# Side-chain preferences at a nanobody interface with DpnI

The target is DpnI, a type II restriction endonuclease from Streptococcus that cleaves methylated DNA. Its site combines hydrophobic and charged helical residues with an adjoining loop and the end of the chain shown.

Target sequence: MKNGQVRDPEKVTKEFKQSLFLRKNSLSVRGWTIEILNCIDKIEGSEFTFEDMYRFESDLKNIFVKNNHIQEKIRQQLQILRDKEIIEFKGRGKYRKL

Starting nanobody (VHH): QVQLVESGGGLVQAGGTLKLSCAASGSLYNVIFAAWYRQAPGKQRELVASIIGQRSRNYADSVKGRFTISKDNAENTLYLRMNSLKPEDTAVYYCKAVELVNDKFYSYWGQGTQVTVSS

This is the structural model for those sequences.
Amino acid sequence: MKNGQVRDPEKVTKEFKQSLFLRKNSLSVRGWTIEILNCIDKIEGSEFTFEDMYRFESDLKNIFVKNNHIQEKIRQQLQILRDKEIIEFKGRGKYRKL
Amino acid sequence: QVQLVESGGGLVQAGGTLKLSCAASGSLYNVIFAAWYRQAPGKQRELVASIIGQRSRNYADSVKGRFTISKDNAENTLYLRMNSLKPEDTAVYYCKAVELVNDKFYSYWGQGTQVTVSS
């Protein structure tokens, strides 16, 4: 086991492998990127708008209760996803899933 | 260092079927984007199919209804099933994975597997 000090390694190894595409950690602080991706995952189709994302504002505020700049944070996260070639900017607040 | 390795390419007649596999040589955690790209001679690399997050799958218009992307978390493997293959699908196919670890993004590319579709 790469991470170390696990008892009953076969069961734990199976659980780790099953979670490779989804981080499950009850002790970690929820991350903006993961929550933005969860929001994108709820939008049907390959194209979406900033307004589609902003409809999740209250949900995001409930997760990130101290953040008073939800709109700016959404924009920042979408720019990060574009830079990583996960989404494409179509211009004027329009985006496409890649 | 983790490496992605594609397999399952080859020569097939038009109308045929191939299944591509992409396996990681090590452990990947929290893969948030996995995709197949292809590049034909003299052309730009193009996205063929992708999985974003947990559920969002997307396909290039030219392959919709014919290709299926899927993943097997237990086997740490990404698949592309290609049905009704056409000569225009001839290309080197690459897999890509993007991992998010400690708020950092890590991208991995395979070396590619050749798919050749004869008329």

Numbering is sequential along each chain and follows no antibody scheme. All structures and outcomes are computed, and none is measured.

Initially, the binder's CDR1 lies against target Leu37, Ile86 and Leu98, CDR2 hydrogen-bonds to target Asp41, Lys97 and Leu98, and CDR3 covers the area around target Thr33 and Lys84. Each variant is built from and compared with the reference, the best design so far.

## The hydrophobic patch and the Asp41 edge

The G26L, F33V, F105V variant is predicted to lose much of its affinity. In the reference, binder Phe33 covers target Ile86 and Leu98, while binder Phe105 spans target Thr33, Ile80, Lys84 and Ile86. Valines may be too short to replace these rings, although no reliable pose emerges to show it.

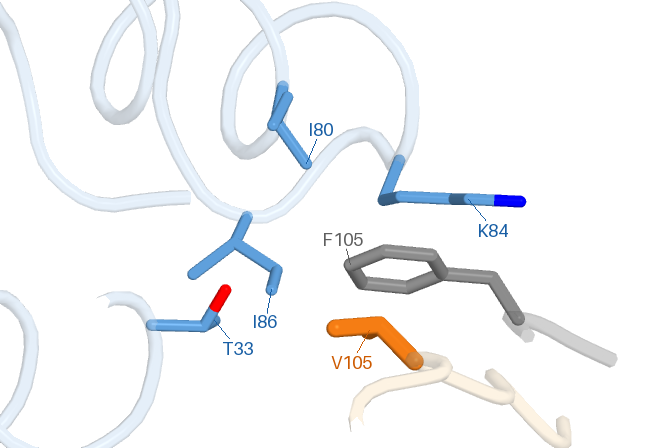
F105V beside target Thr33, Ile80, Lys84 and Ile86, with the old side chain gray, the new one orange and target residues blue. Throughout, dashed lines are the polar contacts of just the one model drawn; a bond that most other predictions lack is treated as absent in the text.

If S50N, I52L, S56D and V98L are introduced, binding is expected to weaken sharply. Binder Ser56 originally hydrogen-bonds to target Asp41 and Lys97, so aspartate could bring two negative charges together. The variant cannot be placed with confidence.

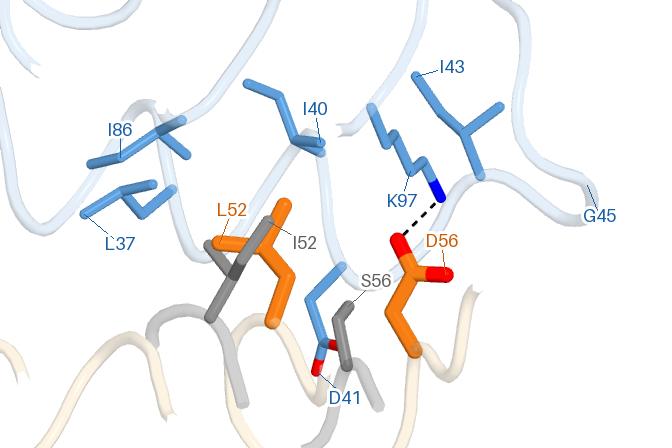
I52L and S56D near target Asp41, Ile86 and Lys97.

After Y29W, F33L and V101D, the modelled nanobody binds far more loosely. It shifts, with binder Trp29 meeting target Lys2 and Glu15, outside the original site. Binder Leu33 retains target Ile86 but loses Leu98.

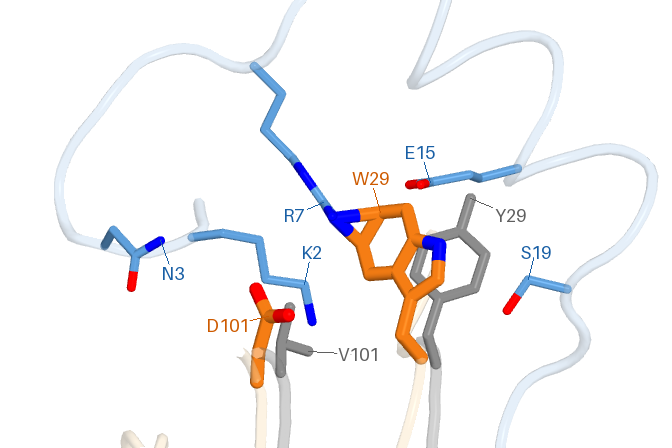
Y29W and V101D near target Lys2, Arg7 and Glu15, with the old binder laid onto the new pose.

It would seem that R55E, S56D and L100I leave predicted affinity much lower. Binder Arg55 forms a salt bridge with target Asp41 in the reference. Two carboxylates here probably repel that residue, though the new pose is uncertain.

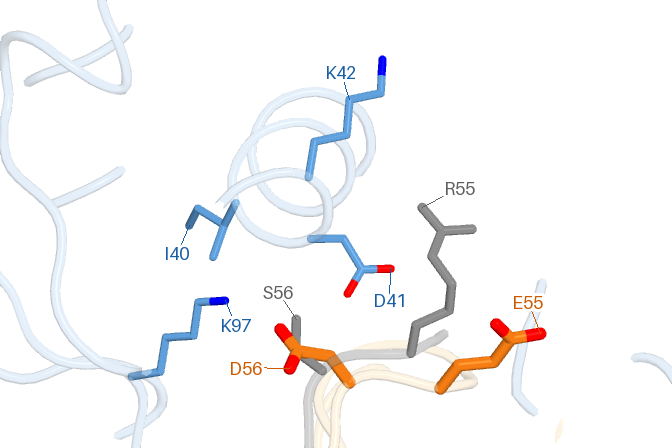
R55E and S56D near target Asp41 and Lys97, superposed on the earlier pose.

The N30Y, V31A, S56Q variant is computed to lose affinity heavily. No dependable pose results. Of the replaced binder residues, only Ser56 makes substantial contact, so its lost hydroxyl is a plausible cause.

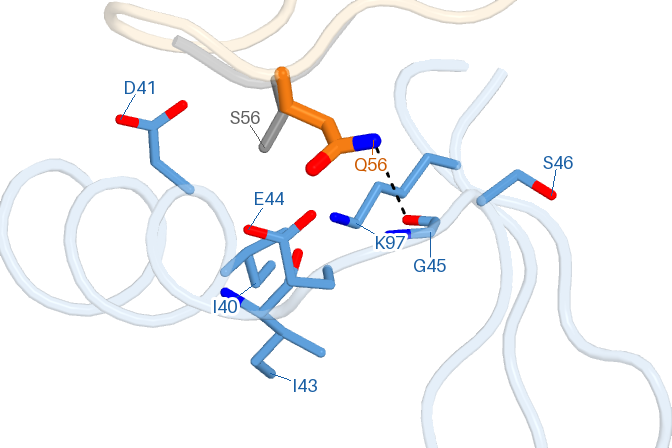
S56Q near target Ile40, Asp41 and Lys97.

With F33I, S56Q and L100Y, binding is predicted to weaken greatly. These substitutions alter the same serine and two hydrophobic contacts, including that of binder Leu100 with target Thr33 and Ile34. The new arrangement is unresolved, and their effects cannot be separated.

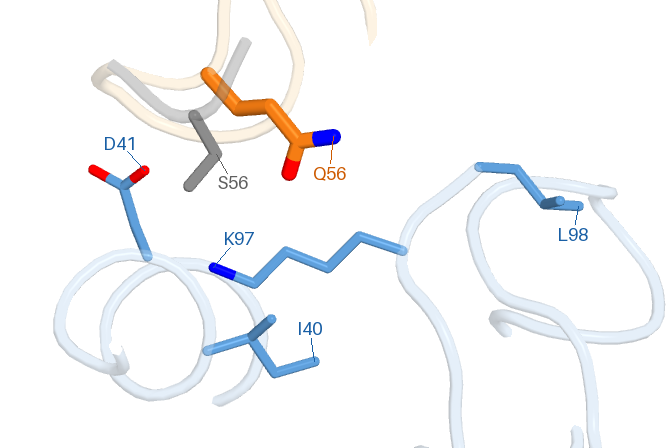
S56Q beside target Asp41, Lys97 and Leu98.

After F33Y, Q54Y and S56V, the nanobody is expected to bind more loosely. In a shifted pose, binder Tyr33 preserves the ring's contacts and binder Tyr54 reaches target Gln18 and Phe21. Binder Val56 keeps the backbone hydrogen bond to target Asp41 but cannot make serine's side-chain bonds, which may outweigh the added packing.

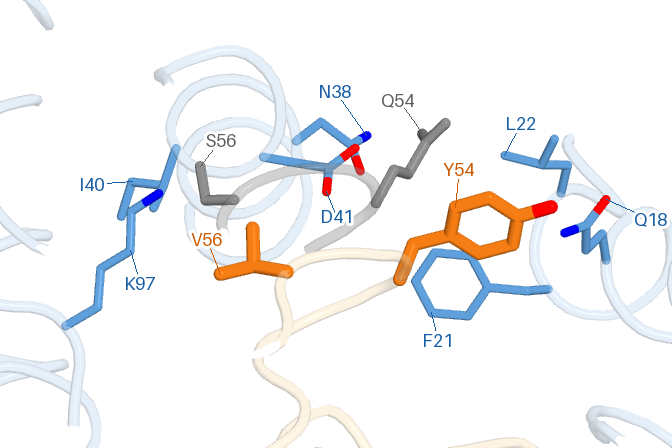
S56V and Q54Y with target Gln18, Phe21, Asp41 and Lys97.

Together, L28F, V31W and S56W leave computed affinity far lower. Neither replaced CDR1 residue has a stable target contact, which suggests that an indole fits poorly at binder position 56. There is no trustworthy pose to confirm this.

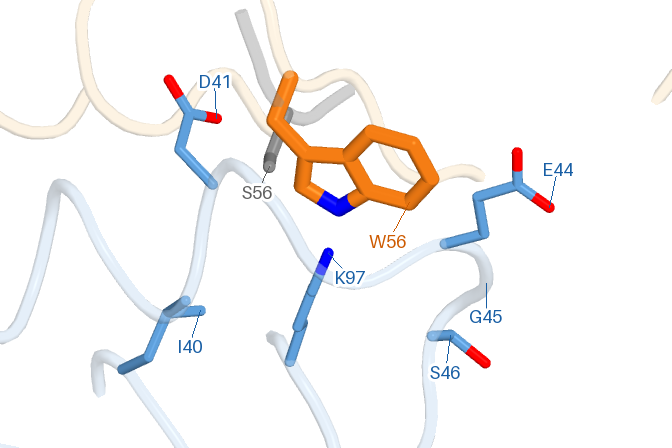
S56W near target Asp41 and Lys97, superposed on the earlier pose.

The N30H, F33V, F105T variant suffers a large predicted loss of affinity. Its placement is uncertain, but both binder rings covering target Ile86 again give way to short, branched residues that presumably bury less surface. The starting design remains the reference.

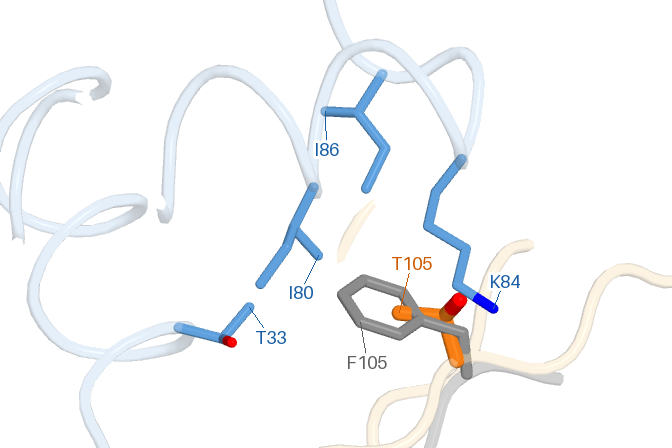
F105T beside target Thr33, Ile80, Lys84 and Ile86.

## The helical faces at Leu37 and Lys84

If I52L, G53L and V101I are introduced, binding is predicted to improve. Where glycine made no lasting contact, binder Leu53 rests on target Leu37, Asn38 and Asp41. This added burial may offset two losses as the pose shifts: binder position 52 leaves target Lys97, and binder Arg55 gives up its salt bridge. Binder Ile101 has no stable target contact. All three substitutions are carried forward.

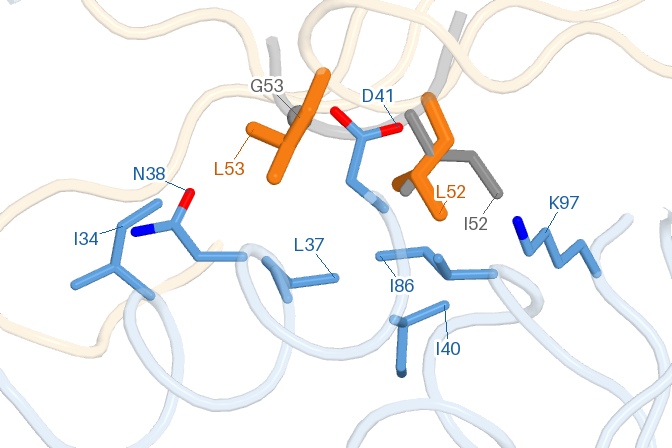
I52L and G53L with target Leu37, Asn38, Asp41 and Ile86.

After Q54K, R55H, F105L and S107T, the modelled nanobody binds tighter and becomes the reference. Binder Lys54 and His55 retain backbone hydrogen bonds to target Asp41. Binder Leu105 covers less than phenylalanine did but adds a backbone bond to target Lys84, which binder Thr107 grazes. Binder Lys96 and Asp103 also gain bonds to the backbones of target Lys84 and Trp32, respectively, suggesting that CDR3 settles more favorably.

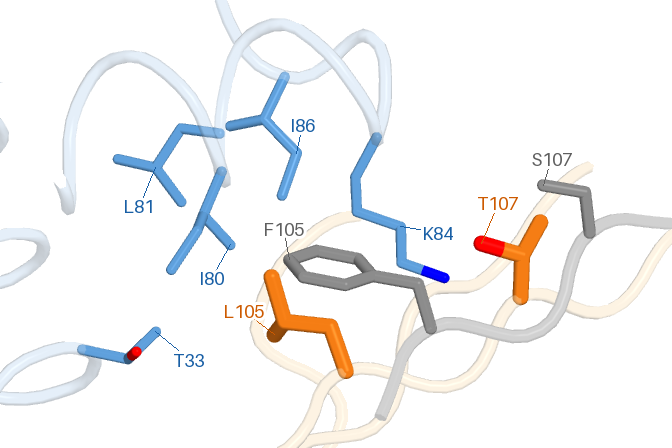
F105L and S107T near target Thr33, Lys84 and Ile86.

It would seem that F33L, L52R and S56D leave predicted affinity lower. Binder Arg52 trades target Ile86 for Lys97 and Leu98, and the framework gains polar contacts with target Glu85. However, binder Asp56 disengages, and binder Leu53 and His55 lose contacts with target Asp41, consistent with repulsion between the acids.

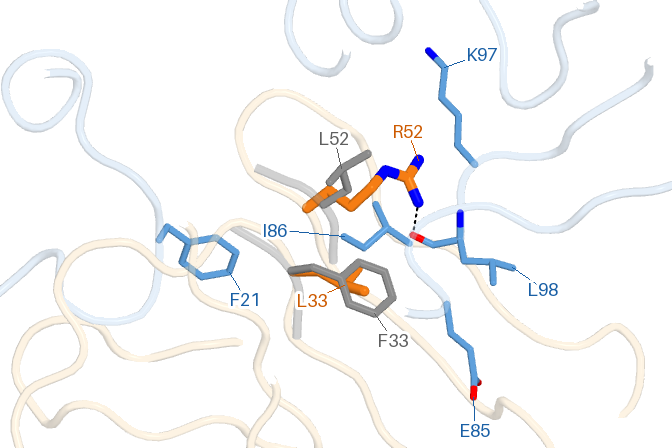
L52R and F33L near target Ile86, Lys97 and Leu98, with the old binder laid onto the new pose.

The F33I, A34W, K54E, L105M variant is expected to lose much of its affinity. Binder Ile33 loses target Leu98, binder Met105 exchanges target Thr33 for Ile86, and both CDR3 hydrogen bonds to target Lys84 disappear. Binder Glu54 keeps its backbone bond to target Asp41, though its charge may be unwelcome there.

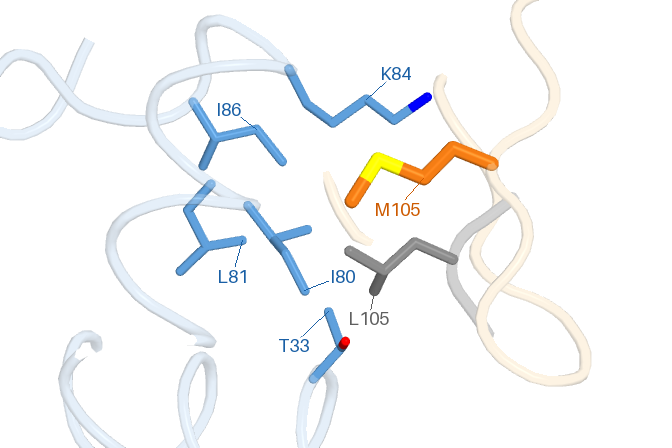
L105M beside target Thr33, Lys84 and Ile86.

If S27Q, L28Y and D103K are introduced, computed binding stays about the same, and the reference stands. Binder Asp103 hydrogen-bonds to the backbone of target Trp32, Thr33 and Ile34, as suits a carboxylate at the start of a helix. Lysine keeps only a contact with target Gly31, and binder Tyr28 merely brushes target Phe21. The contacts do not explain this tolerance.

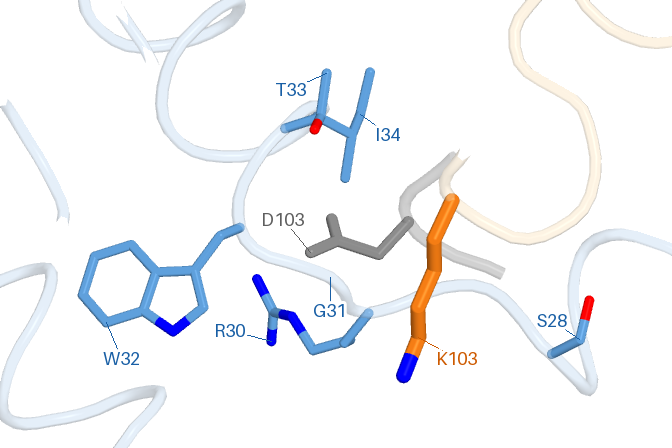
D103K near target Gly31, Trp32, Thr33 and Ile34.

## The chain terminus and neighboring helices

After G26E, L28V, S50A and L52V, the nanobody is predicted to bind more loosely. Binder Ala50 lacks the hydroxyl that bonded to the backbone of target Leu98, while binder Val52 moves from target Ile86 to Lys97 and Leu98. Binder Ser56 loses its bonds to target Asp41. A salt bridge from binder Glu26 to target Arg23 apparently fails to compensate.

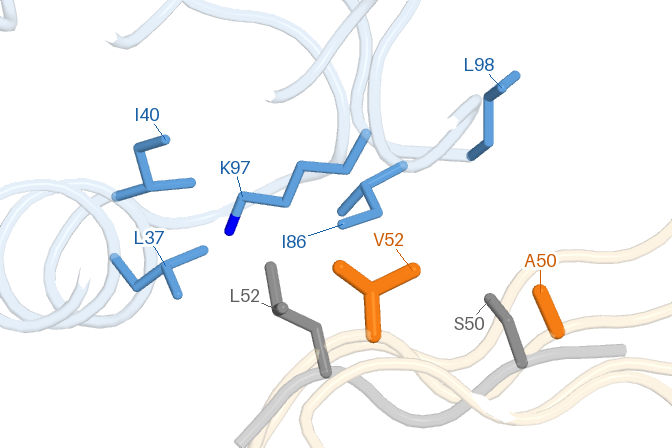
L52V and S50A with target Ile86, Lys97 and Leu98.

Together, S27I, L28M, L53Y and T107I leave modelled affinity lower. Binder Tyr53 extends to target Ile34 and hydrogen-bonds to target Asn38, while binder Ile107 leans on target Lys84. Yet binder Ser56 again parts from target Asp41, perhaps because the larger ring displaces CDR2.

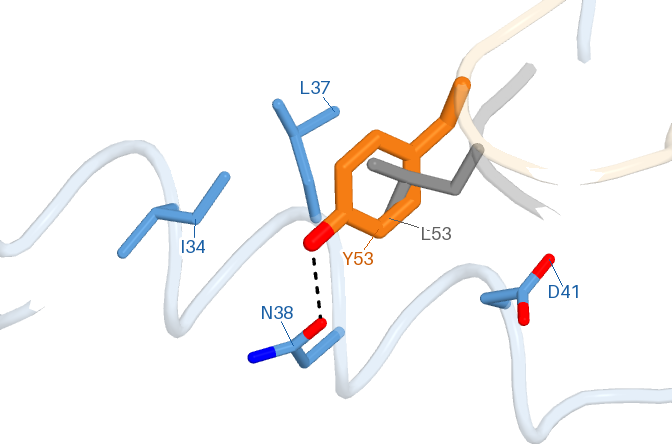
L53Y against target Ile34, Leu37, Asn38 and Asp41.

The I32V, F33H, N58V variant is predicted to gain affinity and becomes the reference. Binder Val32 retains target Leu37. Binder His33 still lies on target Ile86 and now hydrogen-bonds to the backbone of target Leu98, so a polar ring seems to suit this boundary. Binder Val58 exchanges a hydrogen bond for packing against target Lys97 and Leu98. Binder Leu52 also moves from target Ile86 to Ile40, and binder Lys96 gains a bond to the backbone of target Glu85. No single substitution can be credited.

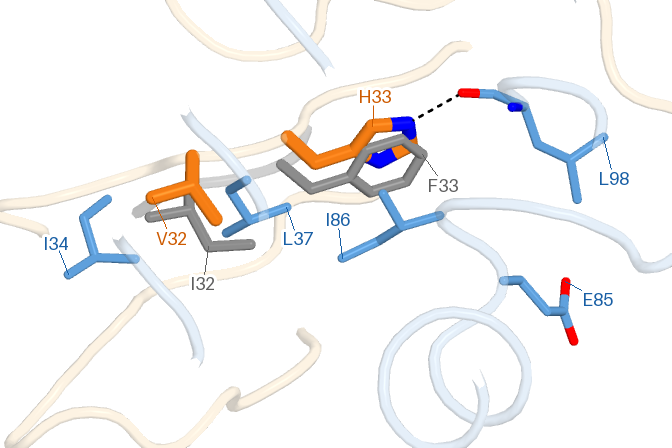
F33H and I32V near target Leu37, Ile86 and Leu98.

If V32A, D103G and L105I are introduced, binding is expected to weaken. Binder Ala32 scarcely reaches target Leu37, binder Gly103 loses the bonds at the helix start, and binder Ile105 keeps its packing without the backbone bond to target Lys84. Since an earlier variant tolerates losing binder Asp103, the other substitutions or glycine's flexibility may be responsible.

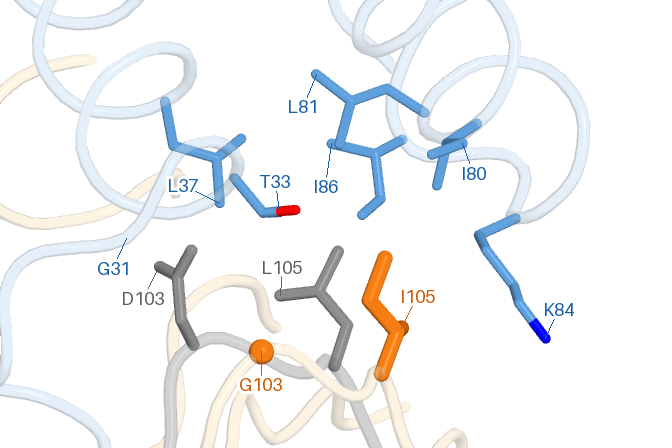
L105I and D103G with target Gly31, Thr33 and Lys84.

## The interface as a whole

The best design carries I32V, F33H, I52L, G53L, Q54K, R55H, N58V, V101I, F105L and S107T. Its interface is confidently modelled, and its predicted binding is far better than that of the start.

Final sequence: QVQLVESGGGLVQAGGTLKLSCAASGSLYNVVHAAWYRQAPGKQRELVASILLKHSRVYADSVKGRFTISKDNAENTLYLRMNSLKPEDTAVYYCKAVELINDKLYTYWGQGTQVTVSS

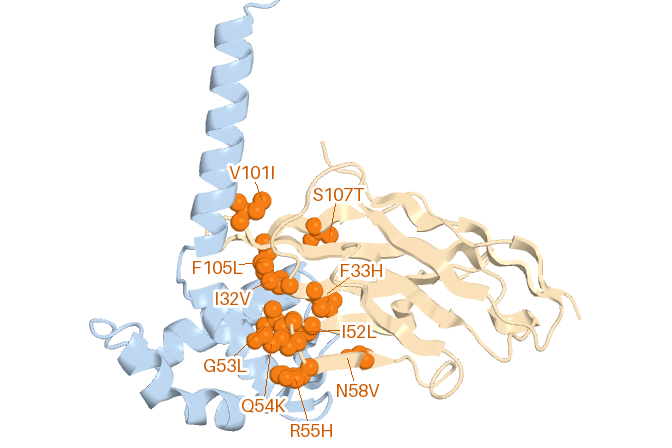
The final complex, with the target pale blue, the binder pale orange and side chains that differ from the start as orange spheres.

Because substitutions are always tested in groups, preferences at single positions remain inferences. The predictions favor a CDR2 whose backbone at positions 54 to 56 holds target Asp41, with a small hydroxyl side chain, Ser56, bridging target Asp41 and Lys97. They favor medium-sized aliphatic residues at binder positions 32, 52, 53 and 100, along the target helix from Thr33 to Asp41. At target Leu98, binder His33 and Ser50 supply hydrogen bonds, while binder Leu47 and Val58 supply packing. In CDR3, Leu105 and Lys96 secure the region around target Lys84, whereas binder Asp103 appears replaceable, at least by lysine.

The predictions disfavor acidic residues near target Asp41, every tested replacement of binder Ser56, aliphatic residues or tyrosine at binder position 33, and β-branched residues or methionine at binder position 105. New contacts elsewhere do not appear to compensate when CDR2 loses its hold on target Asp41.